Substitutions in an antibody Fv against a staphylococcal DUF1798 protein

The target was a DUF1798 domain-containing protein from Staphylococcus: MTERPFQQLLADISEVESRYIAAREGQQYDFNNDIVPFVGQIDAHLTQTEQATQQFIAQRERIETLLKTLSVSCHDARTSKKQFYDQLKTIKHDIMTIMQ

The starting Fv, numbered sequentially along each chain, was: VH: QVQLVQSGAEVKKPGSSVKVSCKASGYDIDDDNVNWVRQAPGQGLEWMGWIDADNGFTYYNPKFKGRVTITADKSTSTAYMELSSLRSEDTAVYYCARDDDDAIGAYWGQGTTVTVSS VL: DIVMTQSPDSLAVSLGERATINCRSSQSLDDLYGFRYLEWYQQKPGQPPKLLIYKTSNRRSGVPDRFSGSGSGTDFTLTISSLQAEDVAVYYCFHTFGYQDTFGGGTKVEIK

Predicted complex (target, then binder):
């Protein structure tokens, strides 16, 4: 199993958090120029993880569901802080479980 | 239960300012975002802006172009909306609304009638 | 700027019949991965608005199951499957994503 696709997801999570912090501080994002390309990049990285392992199906499904959600909602200052960080923690935990 | 209680009705002259308060009480609200919405007589709802009460950052409808100021005091669970340079067109009911995890207008205040008469 | 256009402006429906309210956005609200930031509100005379539907199709707790929301892209619908007397109100759609929050013009629902 190569760990590089999951290491890329950890970098993606850092960028997701950075975008959310900026959104809460007044950063406005353009849907077509900022949001769509970022979501597409996250989707491509998630697809690469499907080829890295056939194990951890439940963790990989949860990562995909939550990270797709956050890749959009991190651009919205109205996204709940508690919900955002709880979901981010869950994704981080699942990635670390896979990479052990 | 969550309650949002707004300050009482106001009668104002053109060119003056009004400041409406919105106090939250009840069980914990998970989100600190407070929205302000107004409704002129016989008209629809118009979003004015909102504040993140945690960090004080604000977002305004550009239609009001610097006439609206939204503030919050976390220690009293109270948000304020101030509208300056009042005109007769500003006669409306002013509502506060608070977010939760589901939606922007999860909880609404009772409304505050502001009448601007010459 | 996103403009939300509701139709019809008013609607008269017999008790027990279906009421259908449409909301159209000036730009596509097609969500990425199922995010739809469209809400529906009910407002009765002299009362504040009340949330009915969030994220296009999710019914708020305590809202009767005769209320349903649907749609995607630019076209969204609120349906009341069997109109009751207490459903006489003005209904508003509301878009909330990015920095622009916008209400539709409202649809008044009356008993025929």
């Amino acid at each position: 199993m190569t760990e590089r696709p999951f290491q890329q997801l950890l970098a993606d999570i850092s960028e997701v958090e950075s975008r959310y912090i900026a959104a809460r501080e007044g950063q406005q994002y353009d849907f077509n120029n900022d949001i769509v390309p970022f979501v597409g990049q996250i989707d491509a990285h998630l697809t690469q993880t499907e080829q890295a392992t056939q194990q951890f199906i439940a963790q990989r499904e949860r990562i995909e569901t939550l990270l797709k959600t956050l890749s959009v909602s991190c651009h919205d200052a109205r996204t709940s802080k508690k919900q955002f960080y709880d979901q981010l923690k869950t994704i981080k935990h699942d990635i670390m479980t896979i990479m052990q | 239960q969550v309650q949002l209680v707004q300050s009482g009705a106001e009668v104002k002259k053109p060119g003056s300012s009004v400041k409406v308060s919105c106090k939250a009480s009840g069980y914990d609200i998970d989100d600190d975002n407070v929205n302000w919405v107004r409704q002129a007589p016989g008209q629809g709802l118009e979003w004015m802006g909102w504040i993140d009460a945690d960090n004080g950052f604000t977002y305004y409808n550009p239609k009001f172009k610097g006439r609206v100021t939204i503030t919050a005091d976390k220690s009293t669970s109270t948000a304020y909306m101030e509208l300056s340079s009042l005109r007769s067109e500003d006669t409306a009911v002013y509502y506060c609304a608070r977010d939760d995890d589901d939606a922007i207008g999860a909880y609404w205040g009772q409304g505050t009638t502001v009448t601007v008469s010459s | 700027d996103i403009v939300m256009t509701q139709s019809p402006d008013s609607l008269a429906v017999s008790l027990g019949e279906r009421a259908t309210i449409n909301c159209r956005s000036s730009q596509s609200l097609d969500d990425l991965y199922g995010f739809r930031y469209l809400e529906w509100y009910q407002q009765k005379p002299g009362q504040p608005p009340k949330l009915l539907i969030y994220k296009t199709s999710n019914r708020r707790s305590g809202v009767p199951d005769r209320f349903s929301g649907s749609g995607s892209g630019t076209d969204f619908t609120l349906t009341i499957s069997s109109l009751q007397a207490e459903d006489v109100a003005v209904y508003y759609c509301f878009h909330t994503f990015g920095y622009q929050d916008t209400f539709g013009g409202g649809t008044k629902v009356e008993i025929k």

All structures and binding outcomes were computational predictions, and none was measured.

With heavy W50Q + light Y99N, predicted affinity fell below that of the starting design. Both substitutions exchanged an aromatic ring, in CDR-H2 and CDR-L3 respectively, for a smaller polar amide. Neither Fv could be placed reliably on the target, so contacts did not explain the loss.

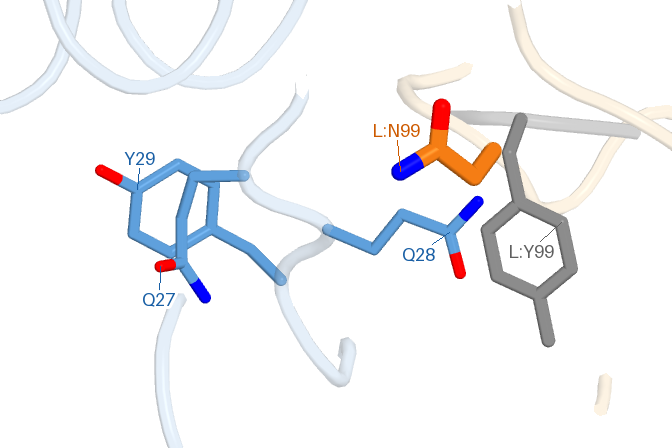
Light Y99N is shown with target Gln27, Gln28 and Tyr29, with the old side chain gray, the new one orange and target residues blue. In every panel, a dashed line is a polar contact in that particular model; only those that persist from model to model count as bonds in the text.

Heavy I104V + light L32P, applied to the starting design, yielded a looser predicted binder. Valine shortened a CDR-H3 side chain, and proline restricted the CDR-L1 backbone. The binding mode remained uncertain.

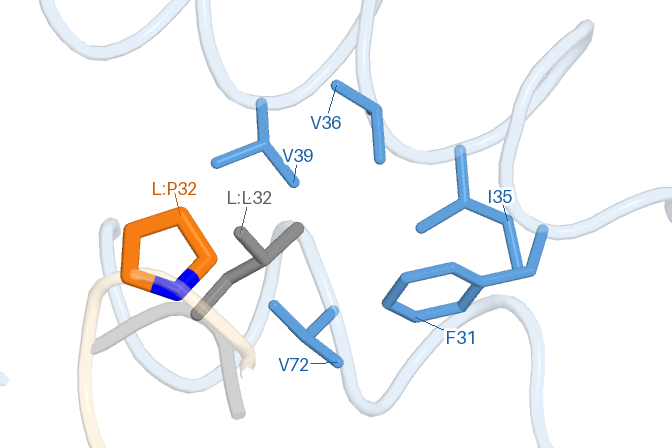
Light L32P is shown with target Phe31, Ile35, Val36, Val39 and Val72.

The light Y33P design was predicted to be neither stronger nor weaker than the start and was not retained. The new CDR-L1 proline grazed target Thr69, but the original tyrosine had no dependable placement for comparison.

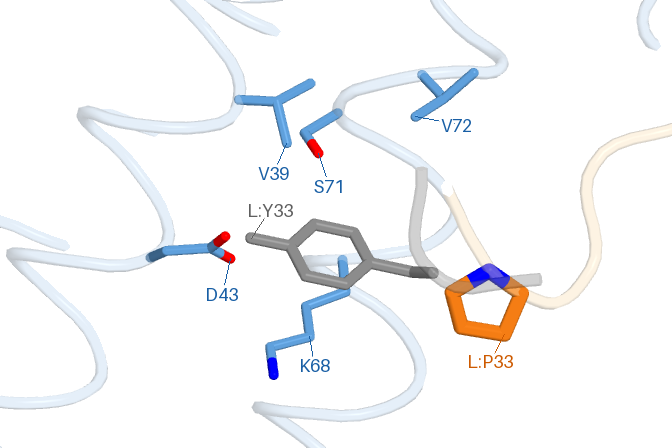
Light Y33P is shown with target Val39, Asp43, Lys68 and Val72.

Heavy Y59L + light D101G was predicted to bind the target worse than the start. It removed a ring from CDR-H2 and a negative charge from CDR-L3, with no trustworthy complex to show which mattered.

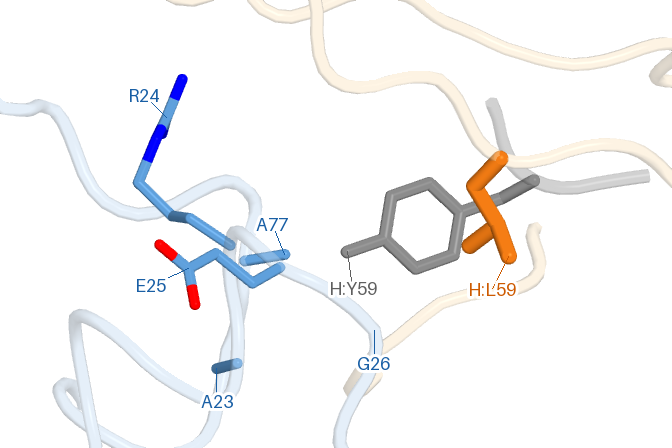
Heavy Y59L is shown with target Ala23, Arg24, Glu25, Gly26 and Ala77.

Against the target, heavy D99E + light L32T performed worse in prediction than the start. A CDR-H3 acid became longer, and a CDR-L1 leucine gave way to a smaller, more polar residue. Their contacts could not be assigned.

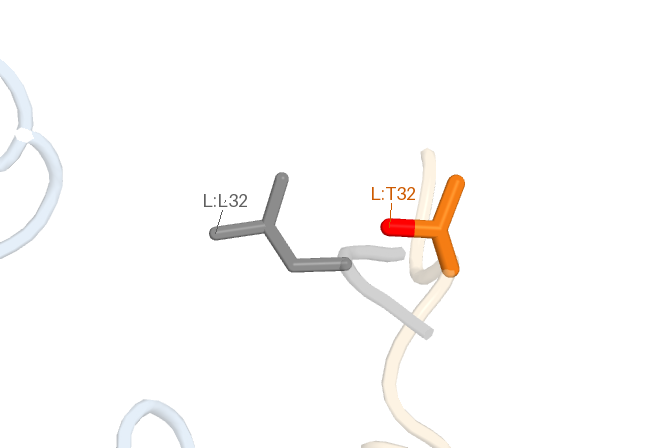
Light L32T is shown with the old binder laid onto the new pose and no target residue close enough to draw.

Computed scoring placed heavy Y59I + light Y33T below the start. Tyrosines in CDR-H2 and CDR-L1 became smaller, beta-branched residues, but the pose was too uncertain to link the decline to either.

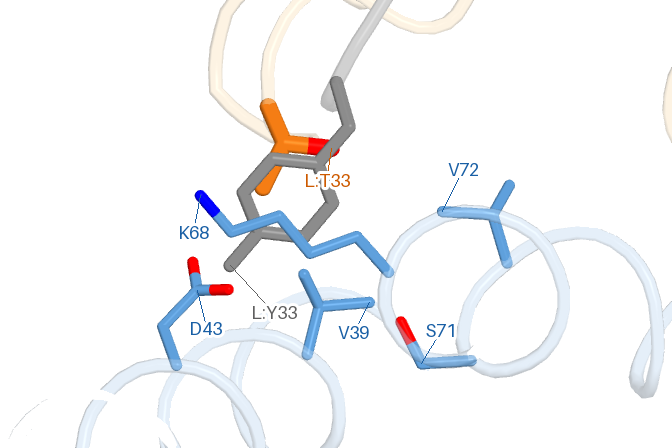
Light Y33T is shown with target Val39, Asp43, Lys68 and Val72.

With light D101V alone, predicted affinity fell. No contacts were resolved, although this result and the earlier glycine-containing design were both consistent with a need for the carboxylate at this CDR-L3 position.

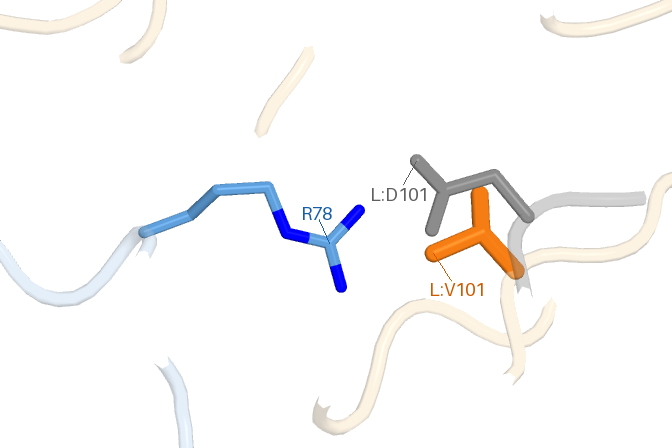
Light D101V is shown with target Arg78.

Light Y33K + light Y37F yielded a binder predicted to be equivalent to the start, which remained the best design so far. CDR-L1 gained a positive charge at one position and lost a hydroxyl at the other, without a defined binding mode emerging.

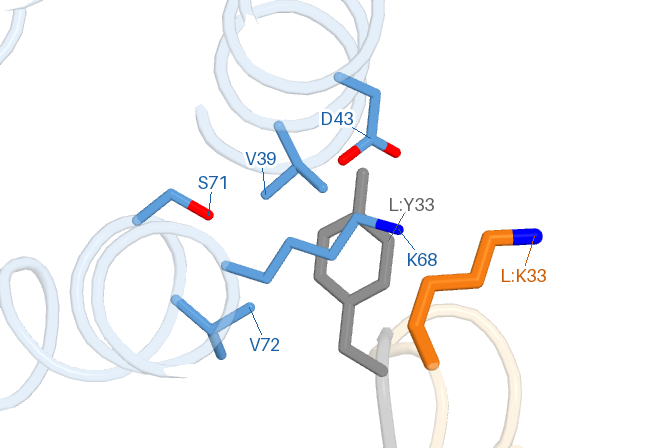
Light Y33K is shown with target Val39, Asp43, Lys68 and Val72.

The heavy D52E + heavy Y59L design, also built from the start, was the weaker predicted binder. It lengthened an acid and removed a ring in CDR-H2, and no reliable contacts explained the result. Replacing heavy Tyr59 had again accompanied a decline, though always alongside another substitution.

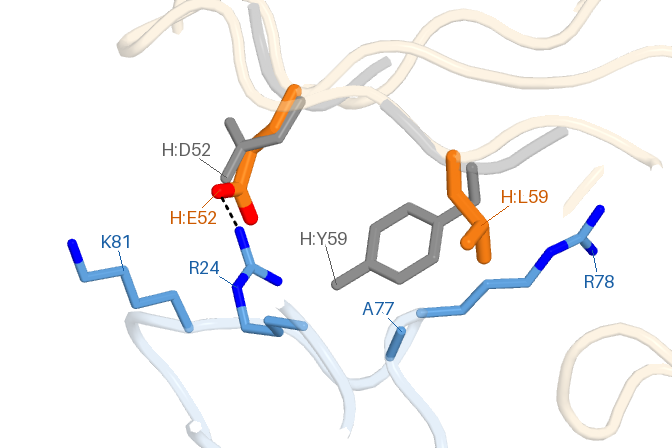
Heavy D52E + heavy Y59L is shown with target Arg24, Ala77, Arg78 and Lys81, with the old binder laid onto the new pose.

Heavy N55D + light T96G was predicted to bind far better than the start and became the best design so far. The Fv, previously without a reliable placement, now had a defined site. Heavy Asp55 in CDR-H2 formed salt bridges with target Arg24 and Lys81 and packed against that lysine, while light Gly96 in CDR-L3 made no consistent contact. Replacing a neutral amide with a similarly sized carboxylate plausibly suited this basic patch. However, glycine may also have let its loop adopt a better shape, and the two effects were not separated.

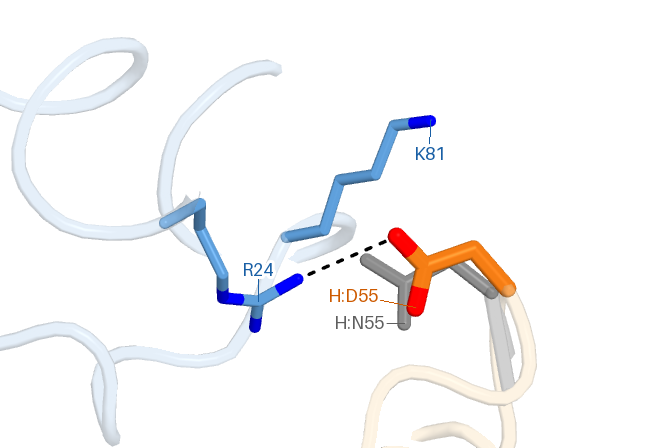
Heavy N55D is shown with target Arg24 and Lys81, with the old binder laid onto the new pose.

Light D30E + light D31S performed on par with the best design so far in prediction and was not kept. In CDR-L1, light Glu30 lay against target Phe31 as the aspartate had. Light Ser31 only brushed the same ring, where light Asp31 had made no lasting contact. Neither polar replacement appeared to offer much more to this hydrophobic side chain.

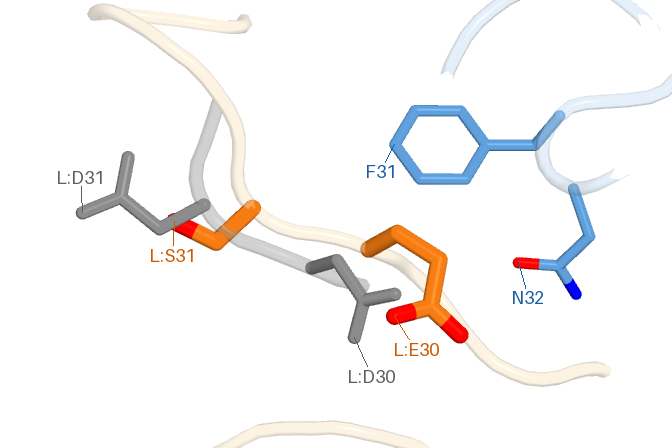
Light D30E + light D31S is shown with target Phe31 and Asn32.

Computed scoring placed light F35Y + light N58T above the best design so far, and both substitutions were carried forward. Light Phe35 in CDR-L1 had rested on target Phe31. The tyrosine instead lay against target Val72, Ser73 and Asp76 and hydrogen-bonded to target Asp76 and Thr79, while light Tyr33 lost its packing with target Val72. Light position 58 in CDR-L2 had no persistent contact before or after. The added hydroxyl probably helped anchor the ring on a partly polar surface, although it was not tested alone.

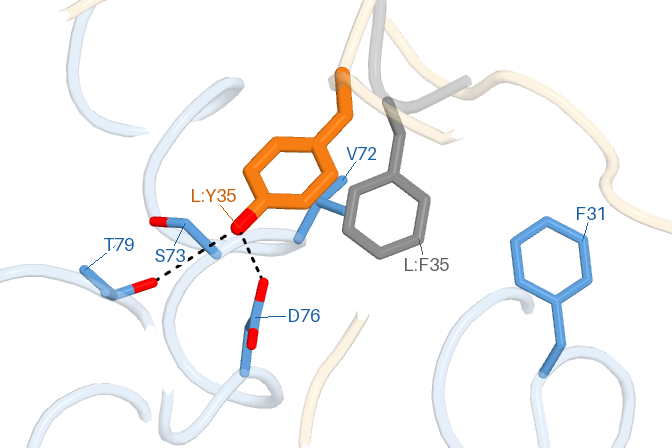
Light F35Y is shown with target Phe31, Val72, Ser73, Asp76 and Thr79.

With heavy F57L + light F97S, predicted affinity stayed about where it was, and the pair was not adopted. Heavy Leu57 in CDR-H2 preserved the phenylalanine's packing against target Arg24. In CDR-L3, light Phe97 had packed against target Ile35, His75 and Asp76, whereas serine only skimmed target Asp76 and Arg78. Elsewhere, heavy Asp54 shifted from target Lys82 to Lys81, and light Tyr99 lost its packing with target Gly26. The contacts did not explain why these losses cost so little.

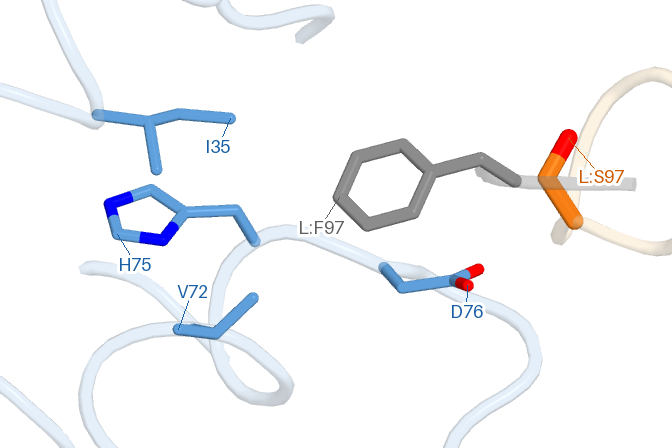
Light F97S is shown with target Ile35, Val72, His75 and Asp76.

Light Y99F yielded a predicted equivalent of the best design so far, so the tyrosine stayed. Removing this CDR-L3 hydroxyl eliminated a hydrogen bond to the backbone of target Ala23, but the ring still lay against target Gly26 and Ala77. The bond apparently added little, perhaps because water could satisfy the same groups.

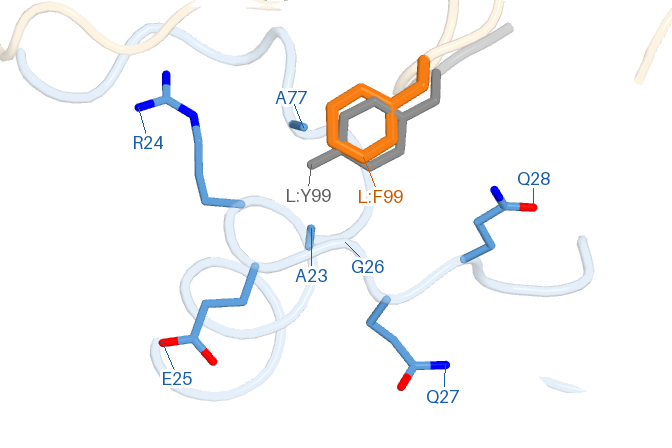
Light Y99F is shown with target Ala23, Gly26, Gln28 and Ala77.

The heavy D54Y design, built from the best design so far, was the stronger predicted binder and replaced it. Heavy Asp54 in CDR-H2 had packed against target Lys82 without forming a salt bridge, and the tyrosine extended across both target Lys81 and Lys82. Lysine carries a long hydrocarbon stem beneath its charge, which an aromatic ring probably covered better than a short acid did.

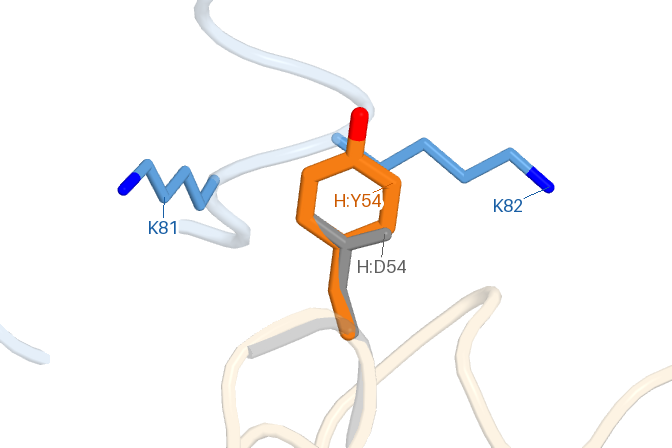
Heavy D54Y is shown with target Lys81 and Lys82.

Light F97R was predicted to bind about as well as the best design so far and was not retained. The phenylalanine's packing with target Ile35, His75 and Asp76 gave way to glancing contacts with target Phe31 and Asp76, and the arginine formed no salt bridge. Together with the serine-containing design, this suggested that the CDR-L3 ring was dispensable despite its contacts.

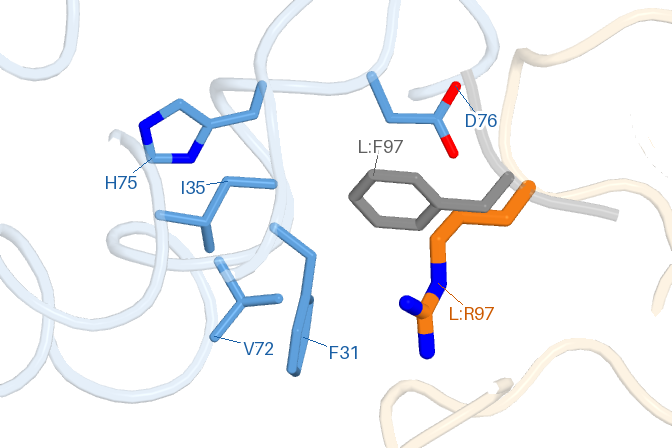
Light F97R is shown with target Phe31, Ile35, Val72, His75 and Asp76.

The best design overall carried heavy D54Y + heavy N55D + light F35Y + light N58T + light T96G. It had a confidently modelled interface and was predicted to bind far better than the start.

Its sequence was: VH: QVQLVQSGAEVKKPGSSVKVSCKASGYDIDDDNVNWVRQAPGQGLEWMGWIDAYDGFTYYNPKFKGRVTITADKSTSTAYMELSSLRSEDTAVYYCARDDDDAIGAYWGQGTTVTVSS VL: DIVMTQSPDSLAVSLGERATINCRSSQSLDDLYGYRYLEWYQQKPGQPPKLLIYKTSTRRSGVPDRFSGSGSGTDFTLTISSLQAEDVAVYYCFHGFGYQDTFGGGTKVEIK

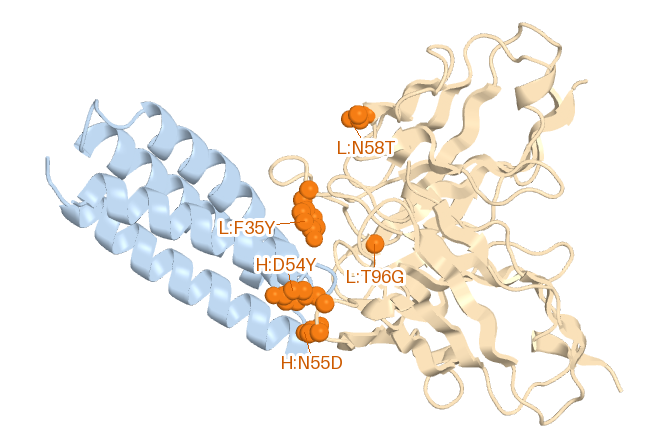
The final complex is shown with the target pale blue, the binder pale orange and the side chains that differ from the start as orange spheres.

Taken together, the predictions favored short acidic side chains facing the target's basic residues. Heavy Asp52 and Asp55 formed salt bridges with target Arg24, heavy Asp55 with target Lys81, and heavy Asp30 and Asp31 with target Lys82. Target Arg78 paired with heavy Asp99 and light Asp101 and was flanked by heavy Trp50 and Ile104. An acid was not preferred everywhere, since tyrosine did better at heavy position 54, where aspartate had only packed.

On the light chain, the favored design set hydrophobic and aromatic side chains against the target's helices. Light Leu32 covered target Phe31 and Val72, and light Tyr35 combined packing with a hydrogen bond to target Asp76. Light Tyr33 lay against target Val39 and Lys68 and hydrogen-bonded to target Asp43, although its early replacements did not establish a need for tyrosine. The light Tyr99 hydroxyl and the rings of light Phe97 and heavy Phe57 appeared replaceable.

The predictions argued most directly against replacing light Asp101 with valine. They also disfavored designs that lengthened heavy Asp52 or Asp99, or that replaced heavy Trp50, Tyr59 or Ile104 or light Leu32 with smaller residues. Those cautions were less certain, because they came from paired substitutions made before the Fv had a reliable pose.